Client: The target is the ribonuclease VapC from Gammaproteobacteria, possibly one domain of it; VapC proteins are the toxin half of bacterial toxin-antitoxin pairs. Target sequence: MRFLLDTNAVIAMHKHQGFRTKLQQHHVADIAISVITQYELYYGAFNGSSQHLSANLLRIESIPFTTLTFTPEDAKRAAIVRAATKNQPIGSYDILIAAQALERDLILVTHNTREFMRVPKLRLEDWL
The binder is a 91-residue minibinder of three helices. Starting design: MAKRKSLTEEEKEKYRKKLQKMLERLFEMGEDPNVSLEDWKKEAKEFKKAVKYVAKRMTVAEFEKFGGPFFKILKQFEKYLEEKRKKKKKQ
Where on the target does it sit?

Consultant: On the face formed by target helix residues such as Leu23, Gln24, Phe46, Leu57, Leu58 and Glu61, with the loops around His27 and Pro64. Everything here, structures and outcomes alike, is computed; nothing has been measured in a laboratory.

Client: The first candidate carries Lys5Pro/Glu46Lys/Ala55Gly/Phe71Lys. In the starting design, binder Phe71, on helix 3, packs against target Ser62. Lys5 lies near His27, Ala55 skims Val28 and Pro64, and Glu46 has no steady contact. Would these mutations help or hurt the interaction with the target?

Consultant: Hurt, by prediction, so the starting design remains the working design. Lys71 still rests on Ser62, and Pro5 gains a backbone hydrogen bond to His27, but binder Arg4 loses its packing on Asp30. Swapping an aromatic ring for a charged chain at 71 may contribute, though the four mutations can't be separated.

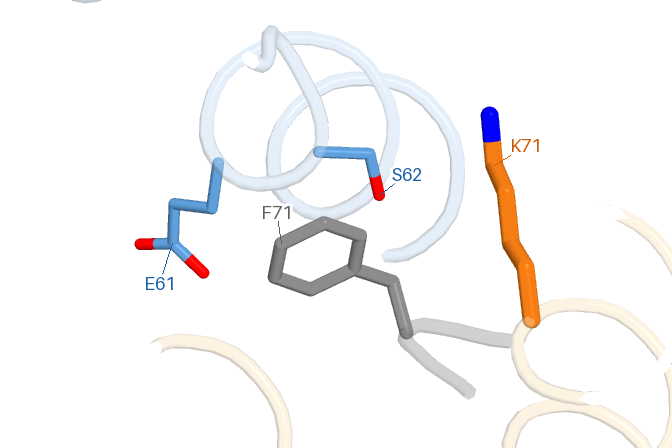
Close-up of Phe71Lys, with the old side chain in gray, the new one in orange and target residues Glu61 and Ser62 in blue. Each close-up shows one of several predicted models, with close polar atoms joined by dashes; the text follows the consensus of the predictions, so the two can differ.

Client: Next, Lys41Phe/Phe47Tyr/Lys48Arg/Ala55Gly. On binder helix 2, Lys41 and Phe47 have no steady contact, Lys48 only comes near Glu61, and Ala55 skims Val28 and Pro64. Does this set make a weaker binder of the target?

Consultant: No, a stronger one is predicted, and it becomes the working design. The pose shifts. Phe41 now packs on target Tyr42, Phe46 and Leu57; Tyr47 packs on Glu61 and Ser62 and hydrogen-bonds to Ser62; Arg48 forms a salt bridge with Glu61. Arg4 gives up its salt bridge with Asp30. A plausible reason is that an aromatic side chain suits the greasy patch by Phe46 better than a lysine does.

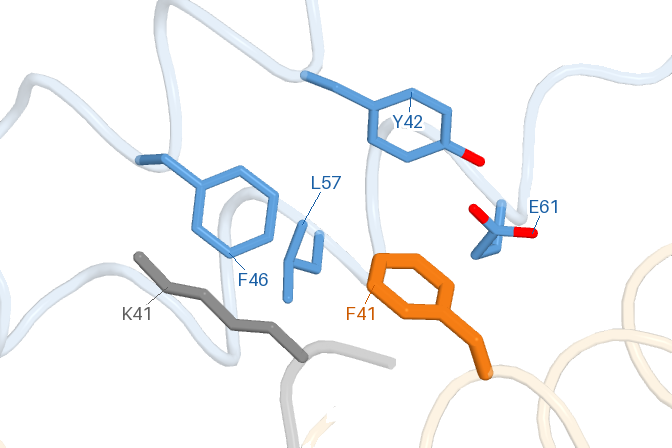
Close-up of Lys41Phe, the old binder laid onto the new pose, with target residues Tyr42, Phe46, Leu57 and Glu61.

Client: Now Lys52Trp/Thr59His/Ala61Thr. Binder Lys52 packs on Pro64 and hydrogen-bonds to Thr67, Thr59 packs on His27, and Ala61 packs on Gln24. Positive, negative or null for affinity?

Consultant: Negative, most likely, on the computed ranking; the working design stands. His59 gains hydrogen bonds to the backbone of Gln25 and His26. Against that, Trp52 merely skims Pro64, Phe65 and Thr66 without the hydrogen bond, and Thr61 loosens from Gln24. Tryptophan may simply be too bulky at 52, but no single mutation can be blamed.

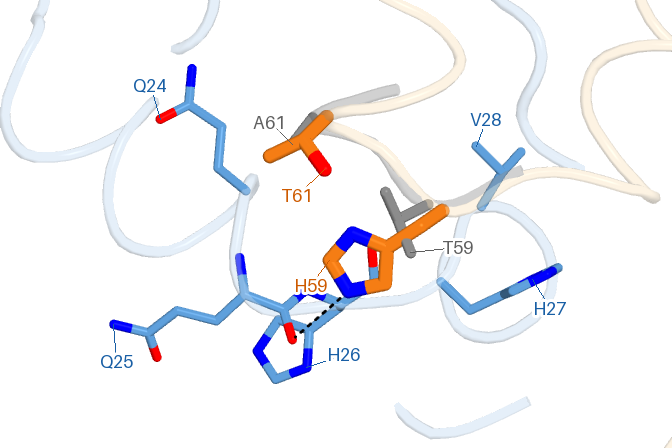
Close-up of Thr59His and Ala61Thr, with target residues Gln24, Gln25, His26, His27 and Val28.

Client: The next candidate has Ala44Lys/Tyr47Ser/Arg57His/Met58Ser. Ala44 packs on Glu61, Tyr47 packs on Glu61 and Ser62 with its hydrogen bond to Ser62, and Arg57 is near His27. Met58, in a binder loop, makes backbone hydrogen bonds to His27 and Val28. Is binding gained or reduced?

Consultant: Reduced, and by a large margin in the predictions, so the working design is unchanged. The model settles on no reliable placement, which leaves no new contacts to interpret. Losing the aromatic ring at 47 probably matters, but its share is unknown.

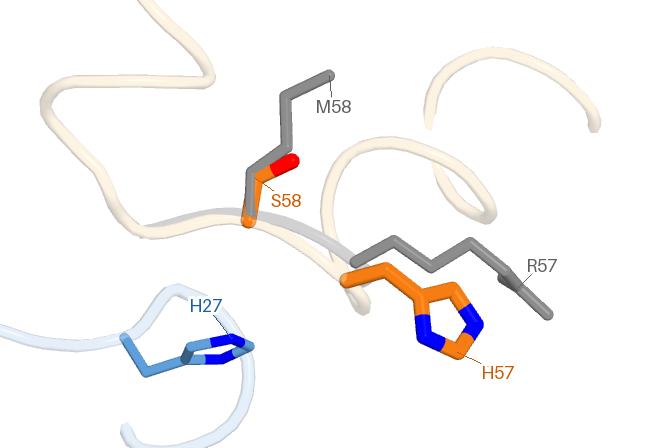
Close-up of Met58Ser and Arg57His, with target residue His27.

Client: Take Phe27Met/Ala44Met/Tyr47Glu/Glu64Arg. Phe27, on binder helix 1, packs on Leu58. Ala44 and Tyr47 hold the contacts just described, and Glu64, on helix 3, packs on and hydrogen-bonds to Gln24. Does this improve complementarity at the interface with the target?

Consultant: No, predicted binding worsens greatly, and the working design stays. Met44 adds contact with Leu57, but Met27 hardly reaches Leu58. Glu47 has only loose contact with Glu61 and Ser62, and Arg64 lies close to target Arg20. Like charges facing each other at both places are a likely part of the problem.

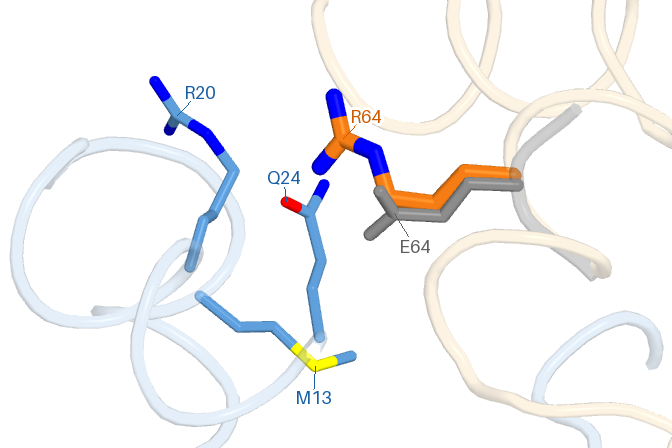
Close-up of Glu64Arg, with target residues Met13, Arg20 and Gln24.

Client: Then Phe41Met/Val51Ala/Thr59Ala. Phe41 covers Tyr42, Phe46 and Leu57, Val51 packs on Ser62 and Pro64, and Thr59 packs on His27. What is the impact on binding strength?

Consultant: Predicted binding strength decreases sharply; the working design holds its place. The pose shifts, Met41 keeps only Leu57, and Ala51 and Ala59 are left with light contacts. Losing the ring at 41 and bulk at 51 probably leaves the greasy surface less well covered, though the shares are unresolved.

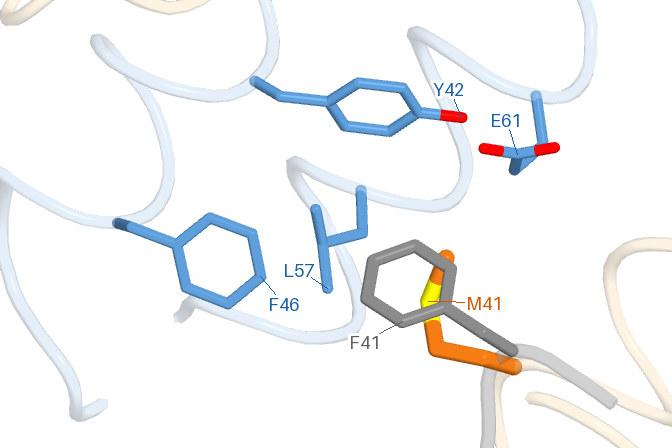
Close-up of Phe41Met, with target residues Tyr42, Phe46, Leu57 and Glu61.

Client: Another set: Phe41Val/Ala44Leu/Lys56Arg/Arg85Ile. Phe41 and Ala44 are as before, Lys56 skims His27, Val28, Ala29 and Thr66, and Arg85, on helix 3, packs on Gln51. Help or hurt?

Consultant: Hurt, and badly, according to the predictions. The working design is kept. Leu44 gains Leu57 and Leu58, and Ile85 stays on Gln51, yet Val41 only grazes Leu57 and Arg56 loses Thr66. The pose also shifts. Valine is probably too small to replace phenylalanine's contacts with Tyr42 and Phe46.

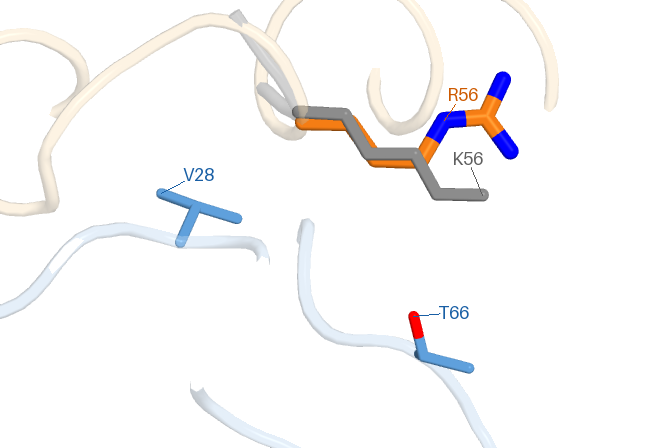
Close-up of Lys56Arg, with target residues Val28 and Thr66.

Client: How about Leu37Val/Trp40Ile/Phe41Val/Arg85Ser? Leu37 packs on Phe46, Trp40 packs on Leu57, Leu58 and Glu61, and Phe41 and Arg85 are as before. Is this a weaker binder of the target?

Consultant: Yes, weaker by prediction, so the working design doesn't change. Val37 keeps Phe46 and adds Leu53, and Val41 holds on to Phe46 alone. Ile40 has only slight contact with Ser54 and Leu57, while Ser85 has none that is steady. Two aromatic side chains gone from one patch is the likeliest explanation.

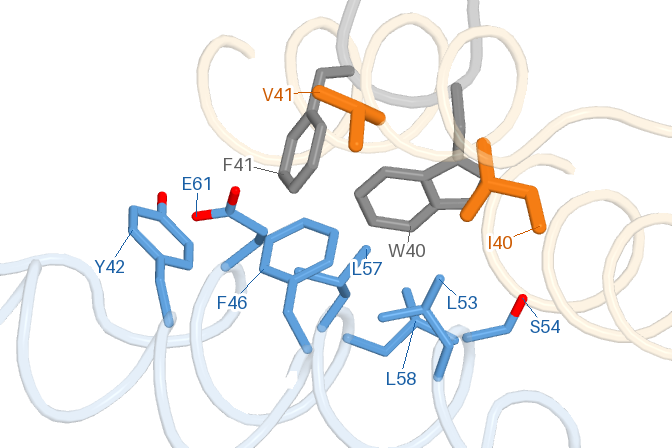
Close-up of Phe41Val and Trp40Ile, with target residues including Tyr42, Phe46, Leu57, Leu58 and Glu61.

Client: Consider Lys52Met/Glu64Ser/Glu78Arg. Lys52 has Pro64 and its hydrogen bond to Thr67, Glu64 has Gln24, and Glu78, on helix 3, has a salt bridge with target Arg59. How would you rate it for affinity?

Consultant: Null, most likely; the predictions put it level with the working design, which is retained. All three original interactions weaken or vanish. Binder Arg48, however, gains hydrogen bonds to Thr67 and to the backbone of Ile60, which may offset part of the loss. The contacts don't fully explain the tie.

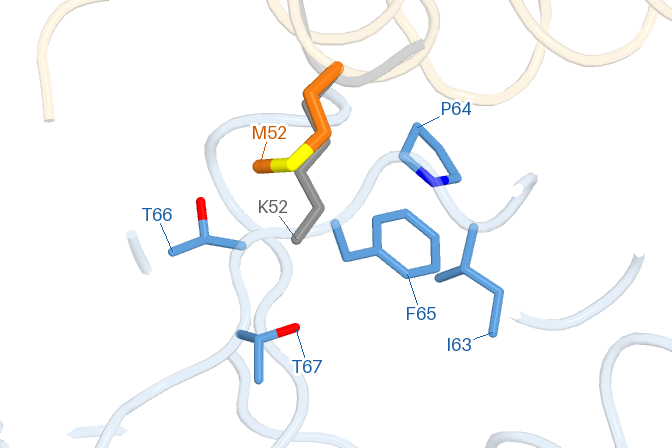
Close-up of Lys52Met, with target residues Ile63, Pro64, Phe65, Thr66 and Thr67.

Client: And Arg48His/Thr59Ser/Glu64Asp? Arg48 has its salt bridge with Glu61, Thr59 packs on His27, and Glu64 pairs with Gln24. Is binding gained or reduced?

Consultant: Neither; it is predicted to be about the same, and the working design stays. His48 hydrogen-bonds to the backbone of Glu61 instead, and Ser59 touches its neighbors lightly. Asp64 keeps Gln24 and adds a salt bridge with Arg20, while Lys52 loses Thr67. Gains and losses may roughly cancel.

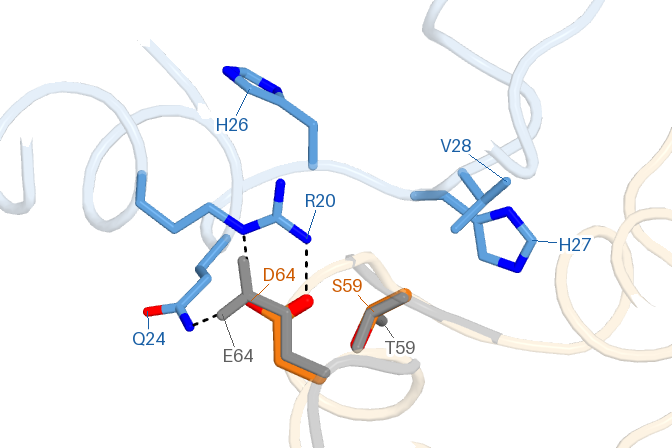
Close-up of Glu64Asp and Thr59Ser, with target residues Arg20, Gln24, His26, His27 and Val28.

Client: Now Arg57Ser/Thr59Ser/Val60Asp. Arg57 is near His27 and Thr59 packs on it. Val60, at the start of helix 3, packs on Leu23, Gln24 and Val28 and shares a backbone hydrogen bond with His26. Does complementarity improve?

Consultant: No, binding is expected to be far worse, and the working design remains. Asp60 packs only on His27 and loses the backbone bond, and Met58 loses its own with Val28. A charged side chain probably fits poorly beside Leu23 and Val28. Thr59Ser also appeared in the evenly ranked set before this, so it is a less likely culprit.

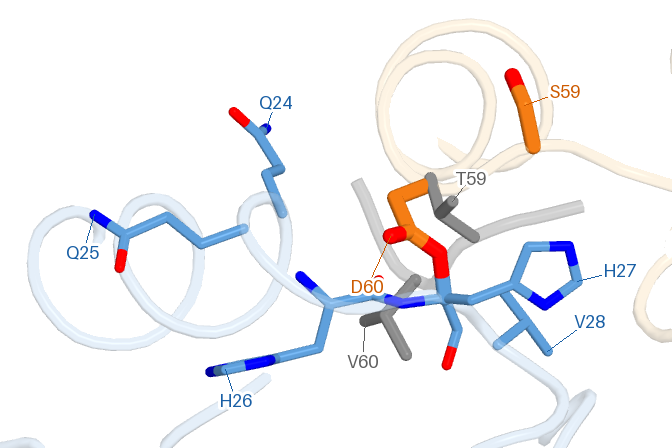
Close-up of Val60Asp and Thr59Ser, the old binder laid onto the new pose, with target residues Gln24, Gln25, His26, His27 and Val28.

Client: Next is Leu26Tyr/Arg48Gly/Val60Trp/Phe63Trp. Leu26, on helix 1, packs on Leu58, Arg48 pairs with Glu61, Val60 is as before, and Phe63 packs on Pro64. What happens to binding strength?

Consultant: It decreases in the predictions; the working design is kept. Tyr26 gains a hydrogen bond to the backbone of Ser54, and Trp60 reaches Pro64 and Phe65 but leaves Val28. Trp63 stays on Pro64. Trp40 loses Leu57 and Leu58. Glycine has no side chain to pair with Glu61, which may be part of the cost.

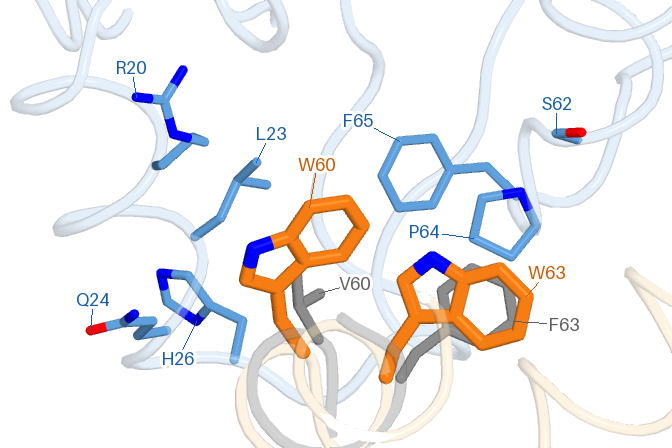
Close-up of Val60Trp and Phe63Trp, with target residues including Leu23, Gln24, Pro64 and Phe65.

Client: Then Val51Lys/Thr59Asp/Val60Asn/Phe63Tyr. Val51 packs on Ser62 and Pro64, Thr59 on His27, Val60 on Leu23, Gln24 and Val28, and Phe63 on Pro64. Help or hurt?

Consultant: Hurt, with a large predicted loss, so the working design stays. Asn60 gains hydrogen bonds to the backbone of Leu23, His26 and His27, and Tyr63 adds Val28. Lys51 loses Pro64, however, and Lys52 loses Thr67. Putting polar or charged groups on a largely greasy surface probably costs more than those hydrogen bonds return.

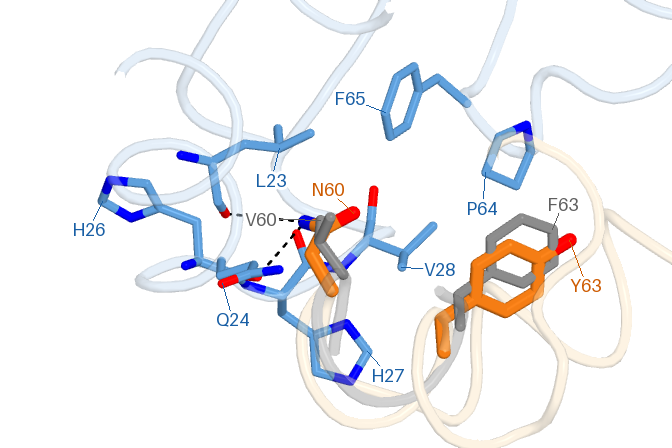
Close-up of Val60Asn and Phe63Tyr, with target residues including Leu23, His26, His27, Val28 and Pro64.

Client: What about Trp40Tyr/Val60Ile/Ala61Arg/Leu74His? Trp40 packs on Leu57, Leu58 and Glu61, Val60 is as before, Ala61 packs on Gln24, and Leu74, on helix 3, packs on Leu58. A weaker binder?

Consultant: No, predicted binding is essentially unchanged, and the working design isn't replaced. Tyr40 keeps only Leu57, Arg61 loosens from Gln24, and His74 just brushes Arg59. Ile60 extends to His26, His27 and Phe65; its extra greasy bulk may make up for the losses.

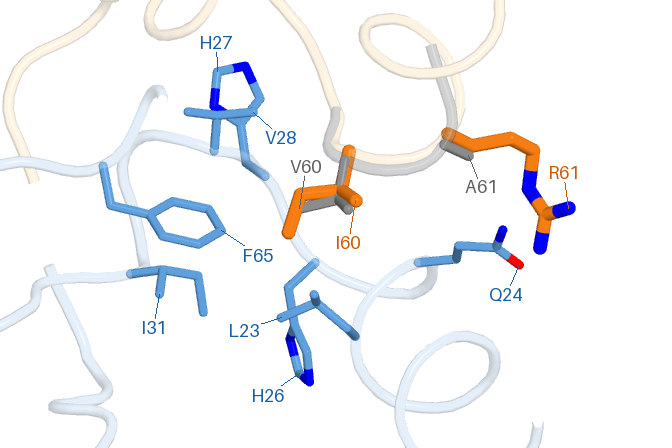
Close-up of Val60Ile and Ala61Arg, with target residues including Leu23, Gln24, His27, Val28 and Phe65.

Client: Now Glu64Asp/Leu74Ile/Leu81Val. Glu64 has Gln24, Leu74 has Leu58, and Leu81, further along helix 3, barely meets Gln51. Positive, negative or null?

Consultant: Positive, most likely: it is predicted to be better and becomes the working design. Asp64 again adds a salt bridge with Arg20, Ile74 packs on Ala55, Leu58 and Arg59, and Val81 packs on Gln51. Glu78 also gains a hydrogen bond to His52. Opposite charges meeting at Arg20 may help, but Glu64Asp also sat in an evenly ranked set, so it can't take the credit.

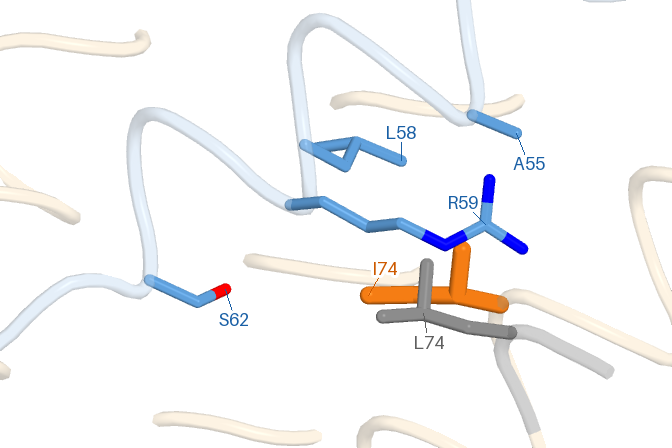
Close-up of Leu74Ile, with target residues Ala55, Leu58, Arg59 and Ser62.

Client: On that design, try Phe27Leu/Lys56Ala/Thr59Ser. Phe27 packs on Ser54 and Leu58, while Lys56 and Thr59 have only light contacts around His27 and Val28. Is binding gained or reduced?

Consultant: Neither; the predictions see no real change, and the working design stays. Leu27 keeps Leu58 and takes up Ala55, Ala56 loses Thr66, and Ser59 behaves like threonine. Hydrogen bonds from Glu31 to Ser54 and Glu78 to His52 disappear, while Lys52 gains one to the backbone of Phe65. Leucine is still greasy, which may be why the swap at 27 is tolerated.

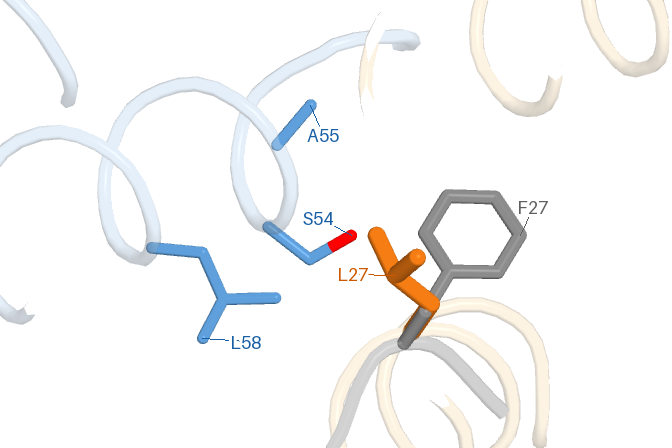
Close-up of Phe27Leu, with target residues Ser54, Ala55 and Leu58.

Client: And Phe41Lys/Phe63Thr/Ile74Leu? Phe41 covers Tyr42, Phe46 and Leu57, Phe63 packs on Pro64, and Ile74 packs on Ala55, Leu58 and Arg59. Does complementarity improve?

Consultant: No, it is predicted to bind far worse, and the working design holds. The pose shifts: Lys41 and Leu74 have no steady contact, and Thr63 trades Pro64 for Val28. Arg4 regains its salt bridge with Asp30, without rescuing the candidate. A charged lysine likely can't replace the ring at 41. Leu74 packed on Leu58 earlier, so its loss here may follow from the shift.

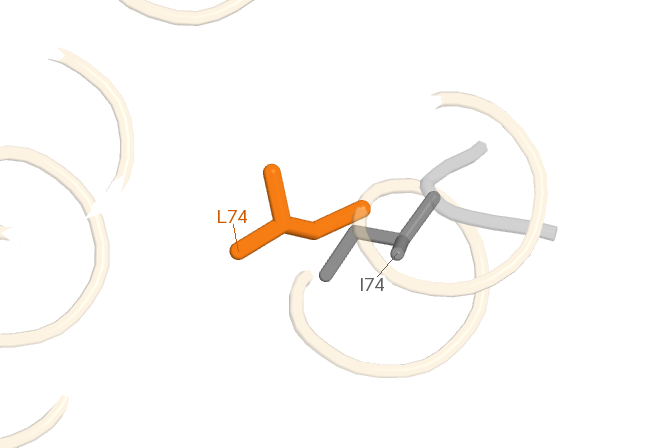
Close-up of Ile74Leu, the old binder laid onto the new pose, with no target residue close enough to be drawn.

Client: Consider Val51Lys/Gly55Leu/Met58Leu/Ile74Glu. Val51 packs on Ser62 and Pro64, Gly55 skims Val28 and Pro64, Met58 has its backbone bonds to His27 and Val28, and Ile74 is as before. What is the impact?

Consultant: Predicted binding strength drops heavily, so the working design stays. Lys51 hydrogen-bonds to the backbone of Glu61 and Ile63, Leu55 packs on Pro64, and Glu74 forms a salt bridge with Arg59. But the pose shifts, Leu58 loses the bond to His27, and Tyr47 loses Ser62. Charged groups replacing greasy ones at 51 and 74 are the likely trouble.

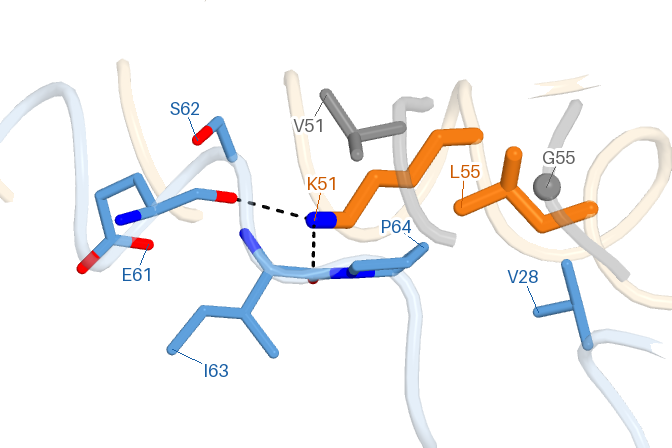
Close-up of Val51Lys and Gly55Leu, with target residues Val28, Glu61, Ser62, Ile63 and Pro64.

Client: Which design comes out best overall?

Consultant: The one with Glu64Asp/Leu74Ile/Leu81Val added to Lys41Phe/Phe47Tyr/Lys48Arg/Ala55Gly. It is predicted to be far better than the start. Final design: MAKRKSLTEEEKEKYRKKLQKMLERLFEMGEDPNVSLEDWFKEAKEYRKAVKYVGKRMTVAEFDKFGGPFFKIIKQFEKYVEEKRKKKKKQ

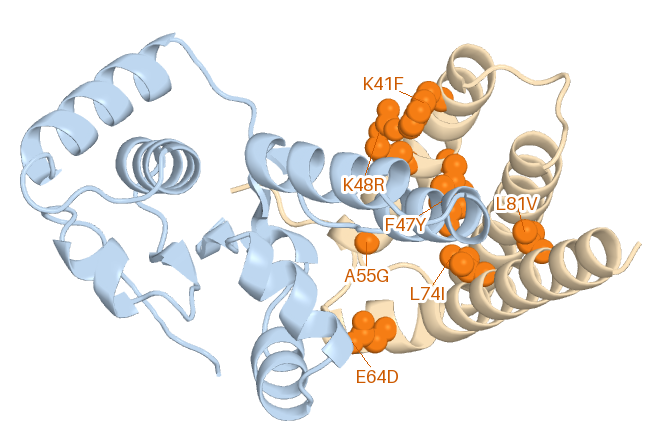
The whole final complex, target in pale blue and binder in pale orange, with side chains that differ from the start shown as orange spheres.

Client: So what does this target want from a binder?

Consultant: The predictions favor a greasy, partly aromatic helix 2. Position 41 wants phenylalanine for Tyr42, Phe46 and Leu57: every set replacing it with methionine, valine or lysine ranks lower. Trp40 supports it, with tyrosine apparently tolerated. Tyr47 suits Glu61 and Ser62, where serine and glutamate both came in poorly ranked sets. Val51 should stay greasy and keep its size against Pro64.

On helix 3, position 60 favors valine or isoleucine beside Leu23 and Val28; aspartate, asparagine and tryptophan all sat in losing sets. Phe63 is best left on Pro64. Position 74 favors a greasy side chain near Leu58, and glutamate looks risky there.

Charge belongs at the edges: an acid at 64 near Arg20, never an arginine, and arginine at 48 facing Glu61, with histidine a possible substitute. Positions 56 and 59 tolerate small changes. Avoid polar or charged groups in the greasy center, even when they bring new hydrogen bonds. Because the mutations came in sets, these are leanings, not isolated effects.